# Mutation rounds on a minibinder against a Eubacteriales homeodomain-like protein

The target is a homeodomain-like domain-containing protein from Eubacteriales, possibly a single domain of it.

Target sequence: MTRDIYRKQLIDLYAEGRSVDEICAEHNVPKSTFYRWIRKARSAQPDISEDDIRTIVMRIEQLEEETMTYKKILQLIKKVDK

Starting binder sequence: SLKEEIEELERKYERAKALVDMFEKQYGGVYKELEALLERLEKYSKDPELARRLRKLAEIRRKKIEEIAEEMREVLSRIEKKLEKLKKEA

The two are predicted to dock like this:
């Protein structure tokens, strides 16, 4: 396993909600080293833009609209079932 | 007549099934795109509390729509069984 792949796997654990303390203890990585890896990974990627956040909010709202459409379809098919 | 009832129910069933299939595909596409954005936000955002809140909202919406989709499939299954019964009686 390359060094880059290993670091990415640990950063993924952090992104999934595991604490720095937990990851570092389980994988024998100093906390200062792990924080440096996180900082370097964020520097290498563009920041999340305001447009990206707006898109996320729009997609969540779209799911609510689809929920309303699904409810209408459900009522229609219940009439067929009667 | 029984034949007319079968034909009418079959037409309604086919339309209902097509609508359900179409919206499930649409939902799947929207959620796949949303999931990719949320994963990127969770990995790289400077604001992890915002990432957590948006993930939670998305999961609430997903759970609600999937519950309705499950109920829709149950109703379609009942209609299909009614059609099968009626066709046996004809």
């Amino acid at each position: 396993m390359t060094r880059d792949i290993y670091r990415k796997q640990l950063i993924d654990l952090y992104a999934e909600g595991r604490s720095v303390d937990e990851i570092c203890a389980e994988h024998n990585v100093p906390k200062s080293t792990f924080y440096r890896w996180i900082r370097k990974a964020r520097s290498a990627q563009p920041d999340i833009s305001e447009d990206d956040i707006r898109t996320i909010v729009m997609r969540i709202e779209q799911l609510e609209e689809e929920t309303m459409t699904y409810k209408k379809i459900l009522q229609l098919i219940k009439k067929v079932d009667k | 007549s029984l034949k007319e009832e079968i034909e009418e129910l079959e037409r309604k069933y086919e339309r209902a099934k097509a609508l359900v299939d179409m919206f499930e595909k649409q939902y799947g596409g929207v959620y796949k795109e949303l999931e990719a954005l949320l994963e990127r936000l969770e990995k790289y955002s400077k604001d992890p509390e915002l990432a957590r809140r948006l993930r939670k909202l998305a999961e609430i919406r997903r759970k609600k729509i999937e519950e309705i989709a499950e109920e829709m499939r149950e109703v379609l299954s009942r209609i299909e069984k009614k059609l099968e019964k009626l066709k046996k009686e004809a």

All structures here are models, and the effects on binding are computed estimates that no experiment has tested.

Round 1. L34F+Y44R is predicted to be harmful relative to the starting design, the first incumbent. In binder helix 1, a leucine becomes a bulkier aromatic residue and a tyrosine becomes positively charged. Neither design is placed reliably on the target, so contacts cannot explain the result, and the pair is dropped.

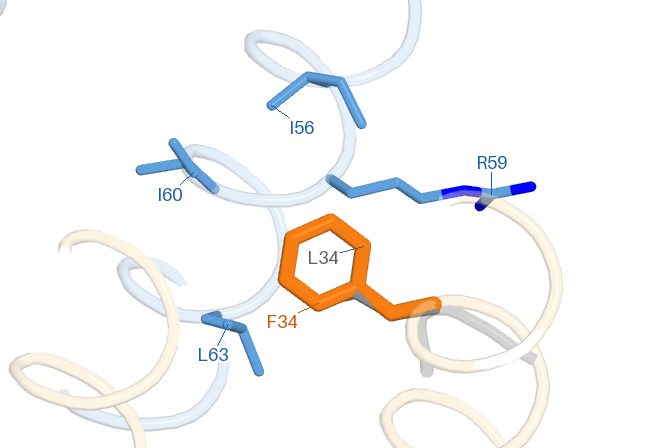
Binder mutation L34F with target I56, R59, I60 and L63, the old binder superimposed on the new pose (old side chain gray, new one orange, target residues blue). These views use one predicted model apiece and draw its polar contacts as dashes; the text counts only contacts that most of the models share.

Round 2. S45N+I65M is computed to be neutral. The binder's loop receives a larger polar residue, and helix 2 trades a branched hydrophobic side chain for a flexible one. The binding mode remains uncertain, and the incumbent stays.

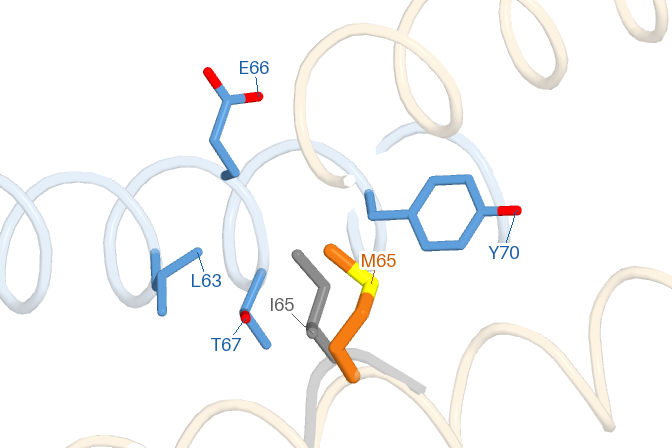
Binder mutation I65M with target L63, E66, T67 and Y70.

Round 3. L37G+I68L is predicted to be harmless but brings no gain. It removes a side chain from helix 1 and swaps isoleucine for its isomer in helix 2. There is still no dependable interface to interpret, and neither mutation is kept.

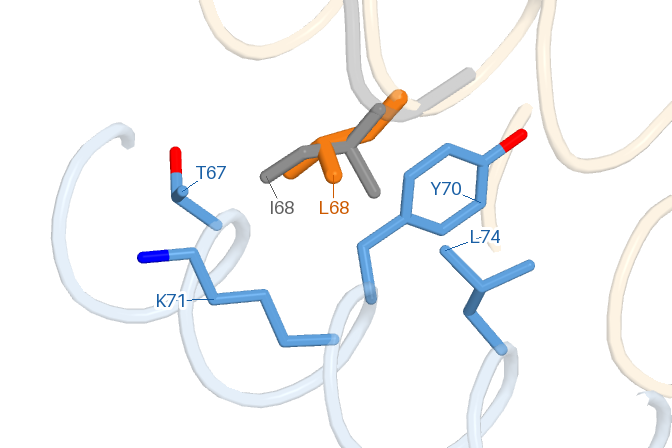
Binder mutation I68L with target T67, Y70, K71 and L74.

Round 4. With L41Y+I68N, the design is less likely to bind, by the model. Each helix loses an aliphatic side chain, one to a larger ring and the other to a polar amide. Poorer hydrophobic packing is a possible cause, though no reliable contacts support it. The pair is discarded.

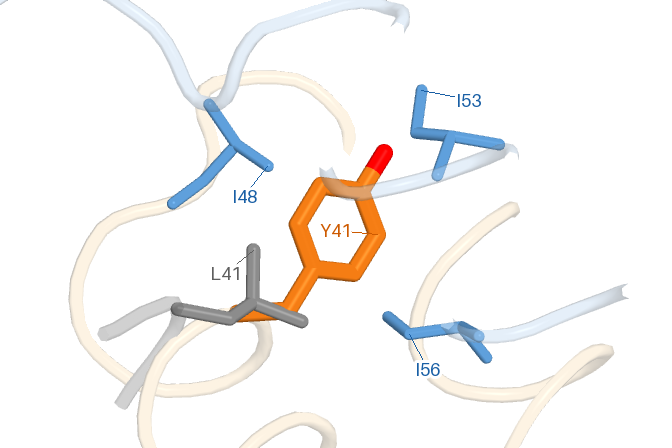
Binder mutation L41Y with target I48, I53 and I56.

Round 5. R61K+K82R leaves predicted binding about the same. Both exchanges lie in helix 2 and preserve positive charge. The binder's position on the target is still unresolved, and the incumbent is retained.

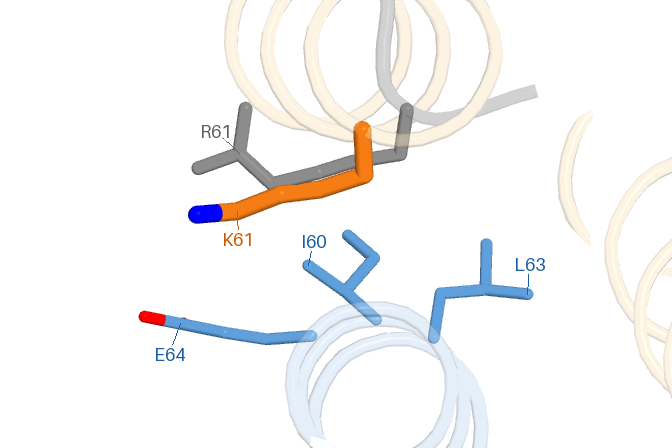
Binder mutation R61K with target I60, L63 and E64.

Round 6. A16G+A58L is computed to be unfavorable and is rejected. Glycine may loosen helix 1, and leucine needs more room than alanine in helix 2, but without a trustworthy complex either explanation is conjecture.

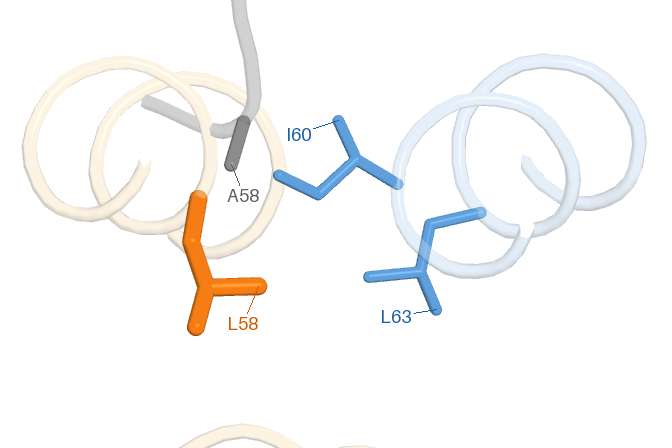
Binder mutation A58L with target I60 and L63.

Round 7. Y44K+A69V is predicted to be harmful. It puts a positive charge at the end of helix 1 and a β-branched residue, less suited to a helix than alanine, in helix 2. No reliable contacts are available to separate their effects, and both are dropped.

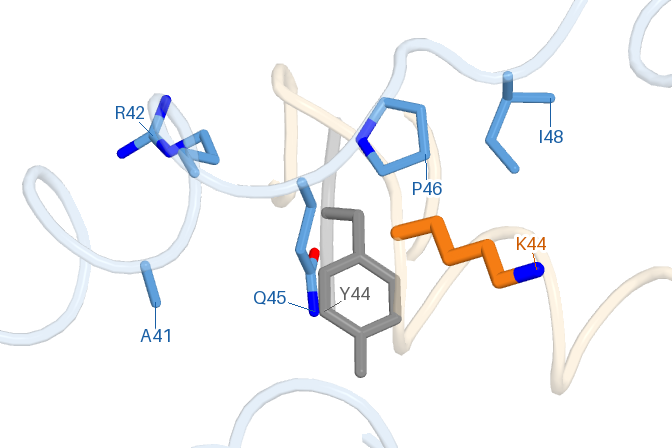
Binder mutation Y44K with target A41, R42, Q45, P46 and I48.

Round 8. I68W+V75I makes binding less likely, by the model. Both mutations enlarge hydrophobic side chains in helix 2, yet the added bulk yields no well-defined binding mode. The cause is unclear, and the starting design remains the incumbent.

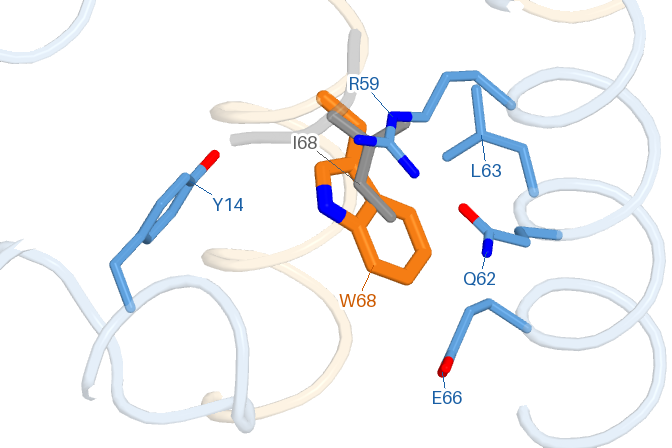
Binder mutation I68W with target Y14, R59, Q62, L63 and E66, the old binder superimposed on the new pose.

Round 9. F23Q is predicted to be helpful. With phenylalanine at this helix 1 position the binder has no reliable placement, whereas with glutamine it adopts a defined one. Binder Q23 hydrogen-bonds to target E66 and rests against target T69, Y70 and I73. An amide can donate a hydrogen bond to a carboxylate, as a phenyl ring cannot, which may help align the binder along the target helix. F23Q is carried forward.

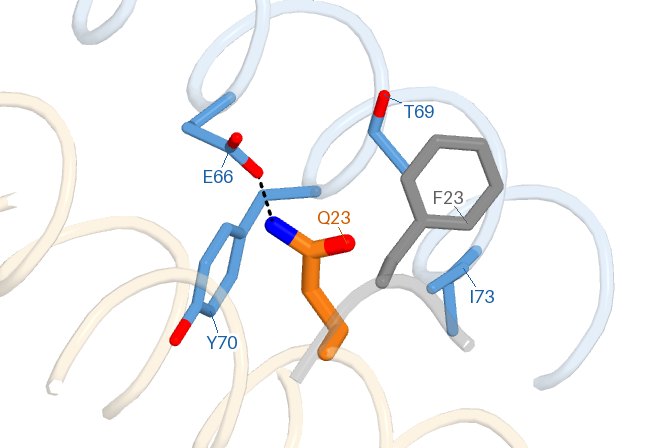
Binder mutation F23Q with target E66, T69, Y70 and I73.

Round 10. L19M+Q23T is computed to be neutral. Binder T23 keeps the hydrogen bond to target E66 and the contacts with Y70 and I73 but loses T69, while binder M19 reaches target L76 as well as I73. Elsewhere, binder V30 gains target R59 and L63, and binder K43 leaves target A15. A shorter hydrogen-bond donor thus appears acceptable at position 23, at least alongside M19. The incumbent is unchanged.

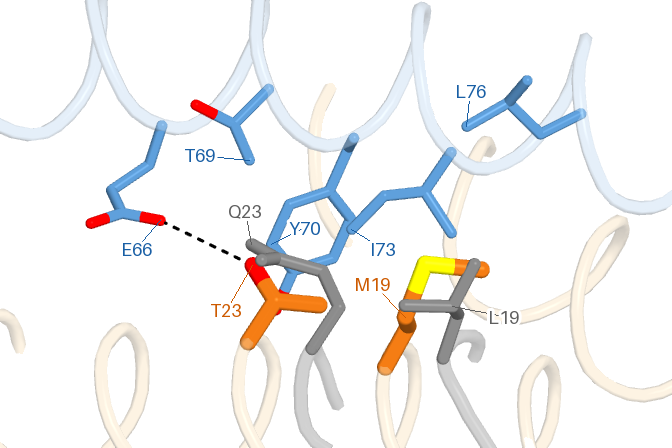
Binder mutations Q23T and L19M with target E66, T69, Y70, I73 and L76.

Round 11. V30L+K82R is predicted to stabilize the complex. In helix 1, binder V30 touches only target Q62, whereas the longer L30 lies against R59, Q62, L63 and E66. In helix 2, binder R82 keeps the lysine's hydrogen bond to the backbone of target D81 but loses its salt bridge. Binder Y44 and K46 gain target I48 and S43, respectively, and binder L19 loses target I73. The leucine's broader packing is the likelier source of the gain, although neither mutation is tested alone. Both enter the incumbent.

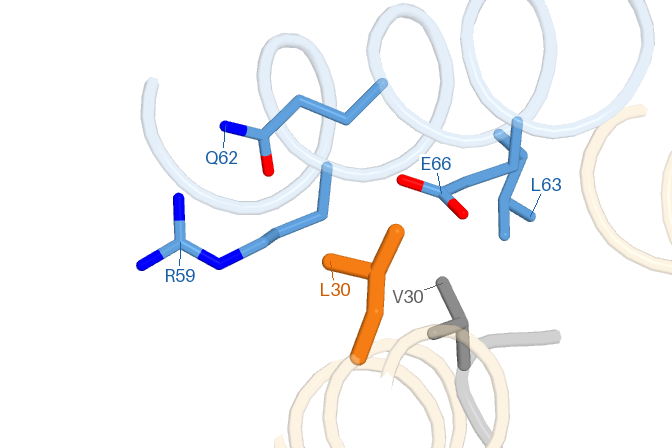
Binder mutation V30L with target R59, Q62, L63 and E66.

Round 12. I79M is computed to be unfavorable. Late in helix 2, binder I79 contacts target V80 and D81, but M79 retains only D81. Binder K46 also loses target S43, while binder R82 gains a salt bridge to target D81. Methionine may fare worse because it gives up packing without finding a new partner of its own. It is not kept.

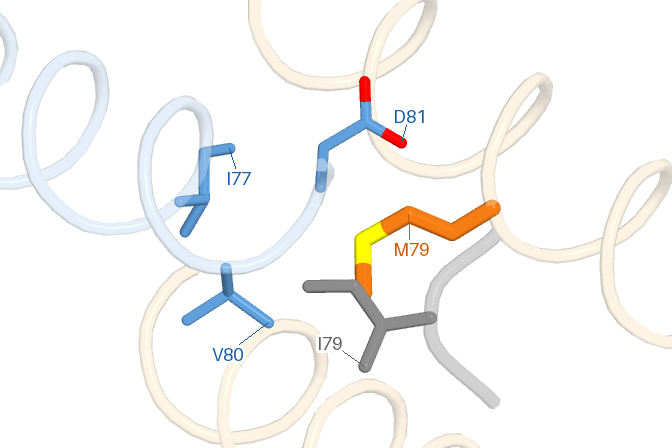
Binder mutation I79M with target I77, V80 and D81.

Round 13. With R52Y+I79K, the design is far more likely to bind, by the model. Early in helix 2, binder R52 has no persistent target contact, whereas Y52 sits against target V20, D21, K31 and Y35 and hydrogen-bonds to D21 and K31. Binder K79 exchanges target V80 for I77 and K78 and adds a salt bridge to its contact with D81. Around the loop, binder E42 meets target Y14, and binder Y44 and K46 gain hydrogen bonds to target Q45 and S43, respectively. Binder A16 loses target I77, and binder V75 and R78 lose target D81. A ring with a hydroxyl suits a mixed hydrophobic and charged patch, and lysine complements aspartate, so the pair plausibly secures helix 2 at widely separated sites. Both are carried forward, with their separate shares unknown.

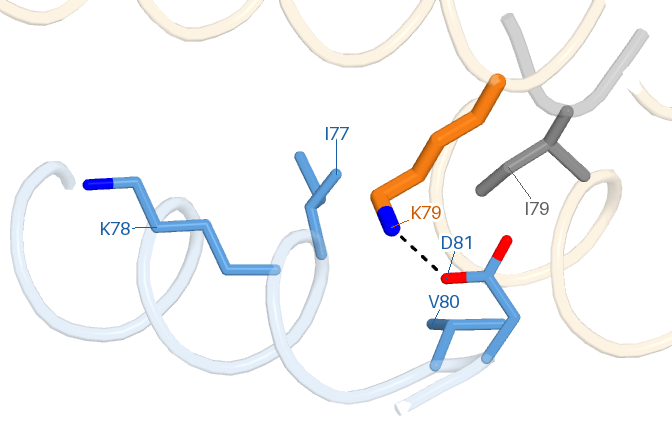
Binder mutation I79K with target I77, K78, V80 and D81.

Round 14. Y52A+K63A is predicted to destabilize the complex severely. Binder A52 only grazes target Y35, and the tyrosine's hydrogen bonds and other packing vanish. Also lost are the salt bridge from binder K56 to target D21 and the backbone hydrogen bond from binder Y44 to target Q45. Binder position 63 has no lasting target contact in either form, so removal of the tyrosine is the probable cause. The incumbent stays.

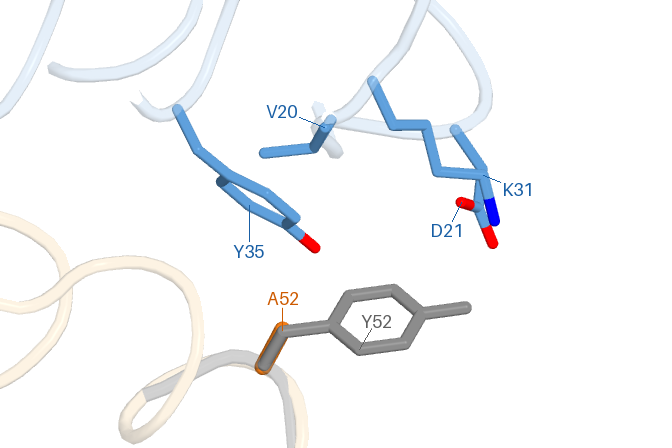
Binder mutation Y52A with target V20, D21, K31 and Y35.

Round 15. K43F+I68V is computed to be strongly unfavorable. Near the end of helix 1, binder F43 contacts target I11, Y14, A15, I38, A41 and R42, and binder R40 and Y44 find target D12. However, the backbone hydrogen bonds from binder positions 42 and 43 to target R42, and from position 44 to target Q45, disappear. In helix 2, the shorter V68 keeps target Y70 and K71 but loses L74. The new packing apparently fails to repay these losses, though the blame cannot be divided between the mutations. Both are rejected.

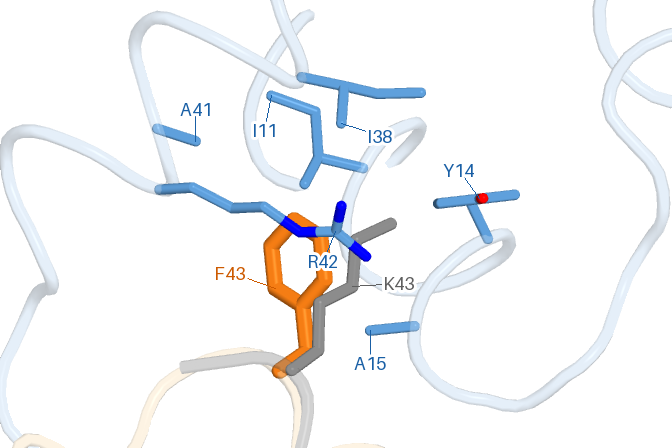
Binder mutation K43F with target I11, Y14, A15, I38, A41 and R42, the old binder superimposed on the new pose.

Round 16. K43E+K79Y is predicted to be very harmful. Binder E43 preserves the backbone hydrogen bond to target R42. Binder Y79 hydrogen-bonds to the target backbone at I77, V80 and D81, but lacks the lysine's salt bridge to D81 and its packing against I77 and K78. Binder R78 regains a salt bridge to target D81, while binder E42, Y52 and M72 lose packing against target Y14, K31 and I73, respectively. Loss of K79 may matter, as may the charge reversal at position 43, but the contacts do not fully explain so large a drop. Neither mutation is kept.

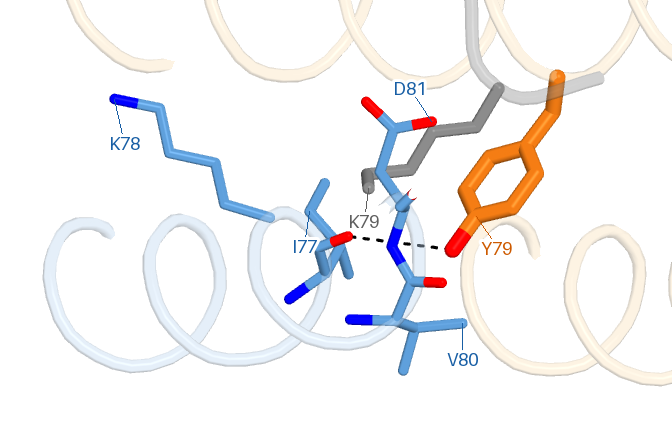
Binder mutation K79Y with target I77, K78, V80 and D81.

Round 17. P48A+A69V makes binding far less likely, by the model. In the incumbent, binder P48 at the start of helix 2 nestles against target Y35, I38 and R39, and binder A69 meets target Y70. The mutant can no longer be placed reliably. Proline's rigidity may shape the exit from the loop, or valine may crowd target Y70. A69V also belongs to the unfavorable pair in round 7 but is never tested alone. The incumbent stands.

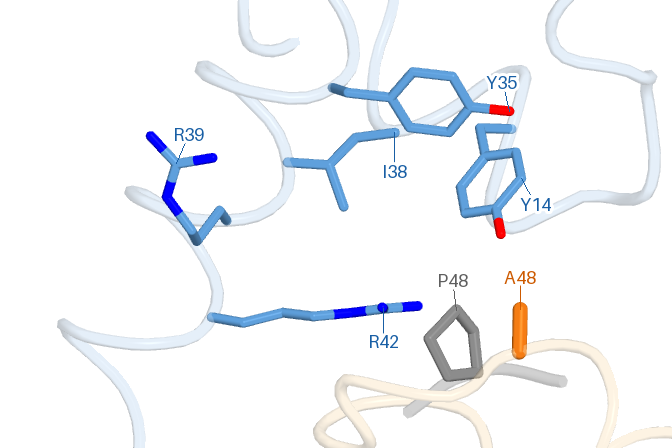
Binder mutation P48A with target Y14, Y35, I38, R39 and R42.

The best design overall comes from round 13 and carries F23Q+V30L+R52Y+I79K+K82R. It is predicted to be far more likely to bind than the starting design, and its interface is modeled with confidence.

Final binder sequence: SLKEEIEELERKYERAKALVDMQEKQYGGLYKELEALLERLEKYSKDPELAYRLRKLAEIRRKKIEEIAEEMREVLSRKEKRLEKLKKEA

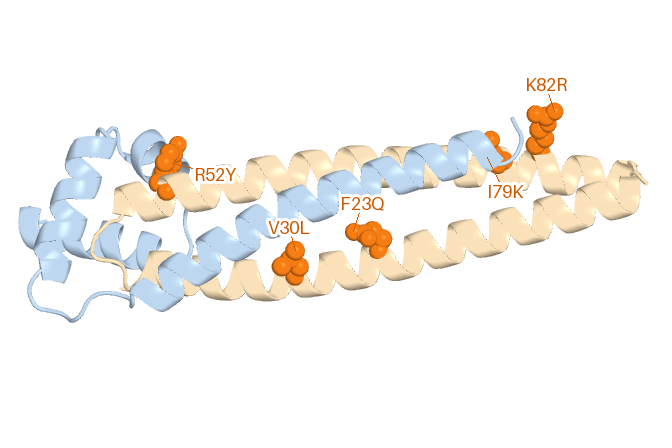
The whole final complex, with the target pale blue, the binder pale orange and the side chains that differ from the start as orange spheres.

The predictions favor a binder whose two helices lay hydrophobic side chains along the target's long helix. Binder L30, L34, L37, L41, L54 and L57 cover the region around target I56, I60 and L63, while binder Y27, I65, I68, A69, M72, V75 and L76 cover the stretch from target Y70 to I77. Salt bridges flank this strip, joining binder E33, R40, R61 and E71 to target R59, D52, E64 and K78, respectively.

The clearest single preference is for a hydrogen-bond donor at binder position 23, facing target E66: glutamine improves on phenylalanine, and threonine appears tolerated. Paired mutations suggest leucine at position 30, tyrosine at 52 for the patch around target D21 and Y35, and lysine at 79 beside target D81. They also favor preserving binder K43, P48, I68 and A69, along with the backbone hydrogen bonds near the loop to target R42 and Q45. The predictions disfavor methionine at binder position 79 and, within the pairs tried, alanine at 48 or 52, phenylalanine or glutamate at 43, valine at 68 or 69, and tyrosine at 79, even where these create new contacts.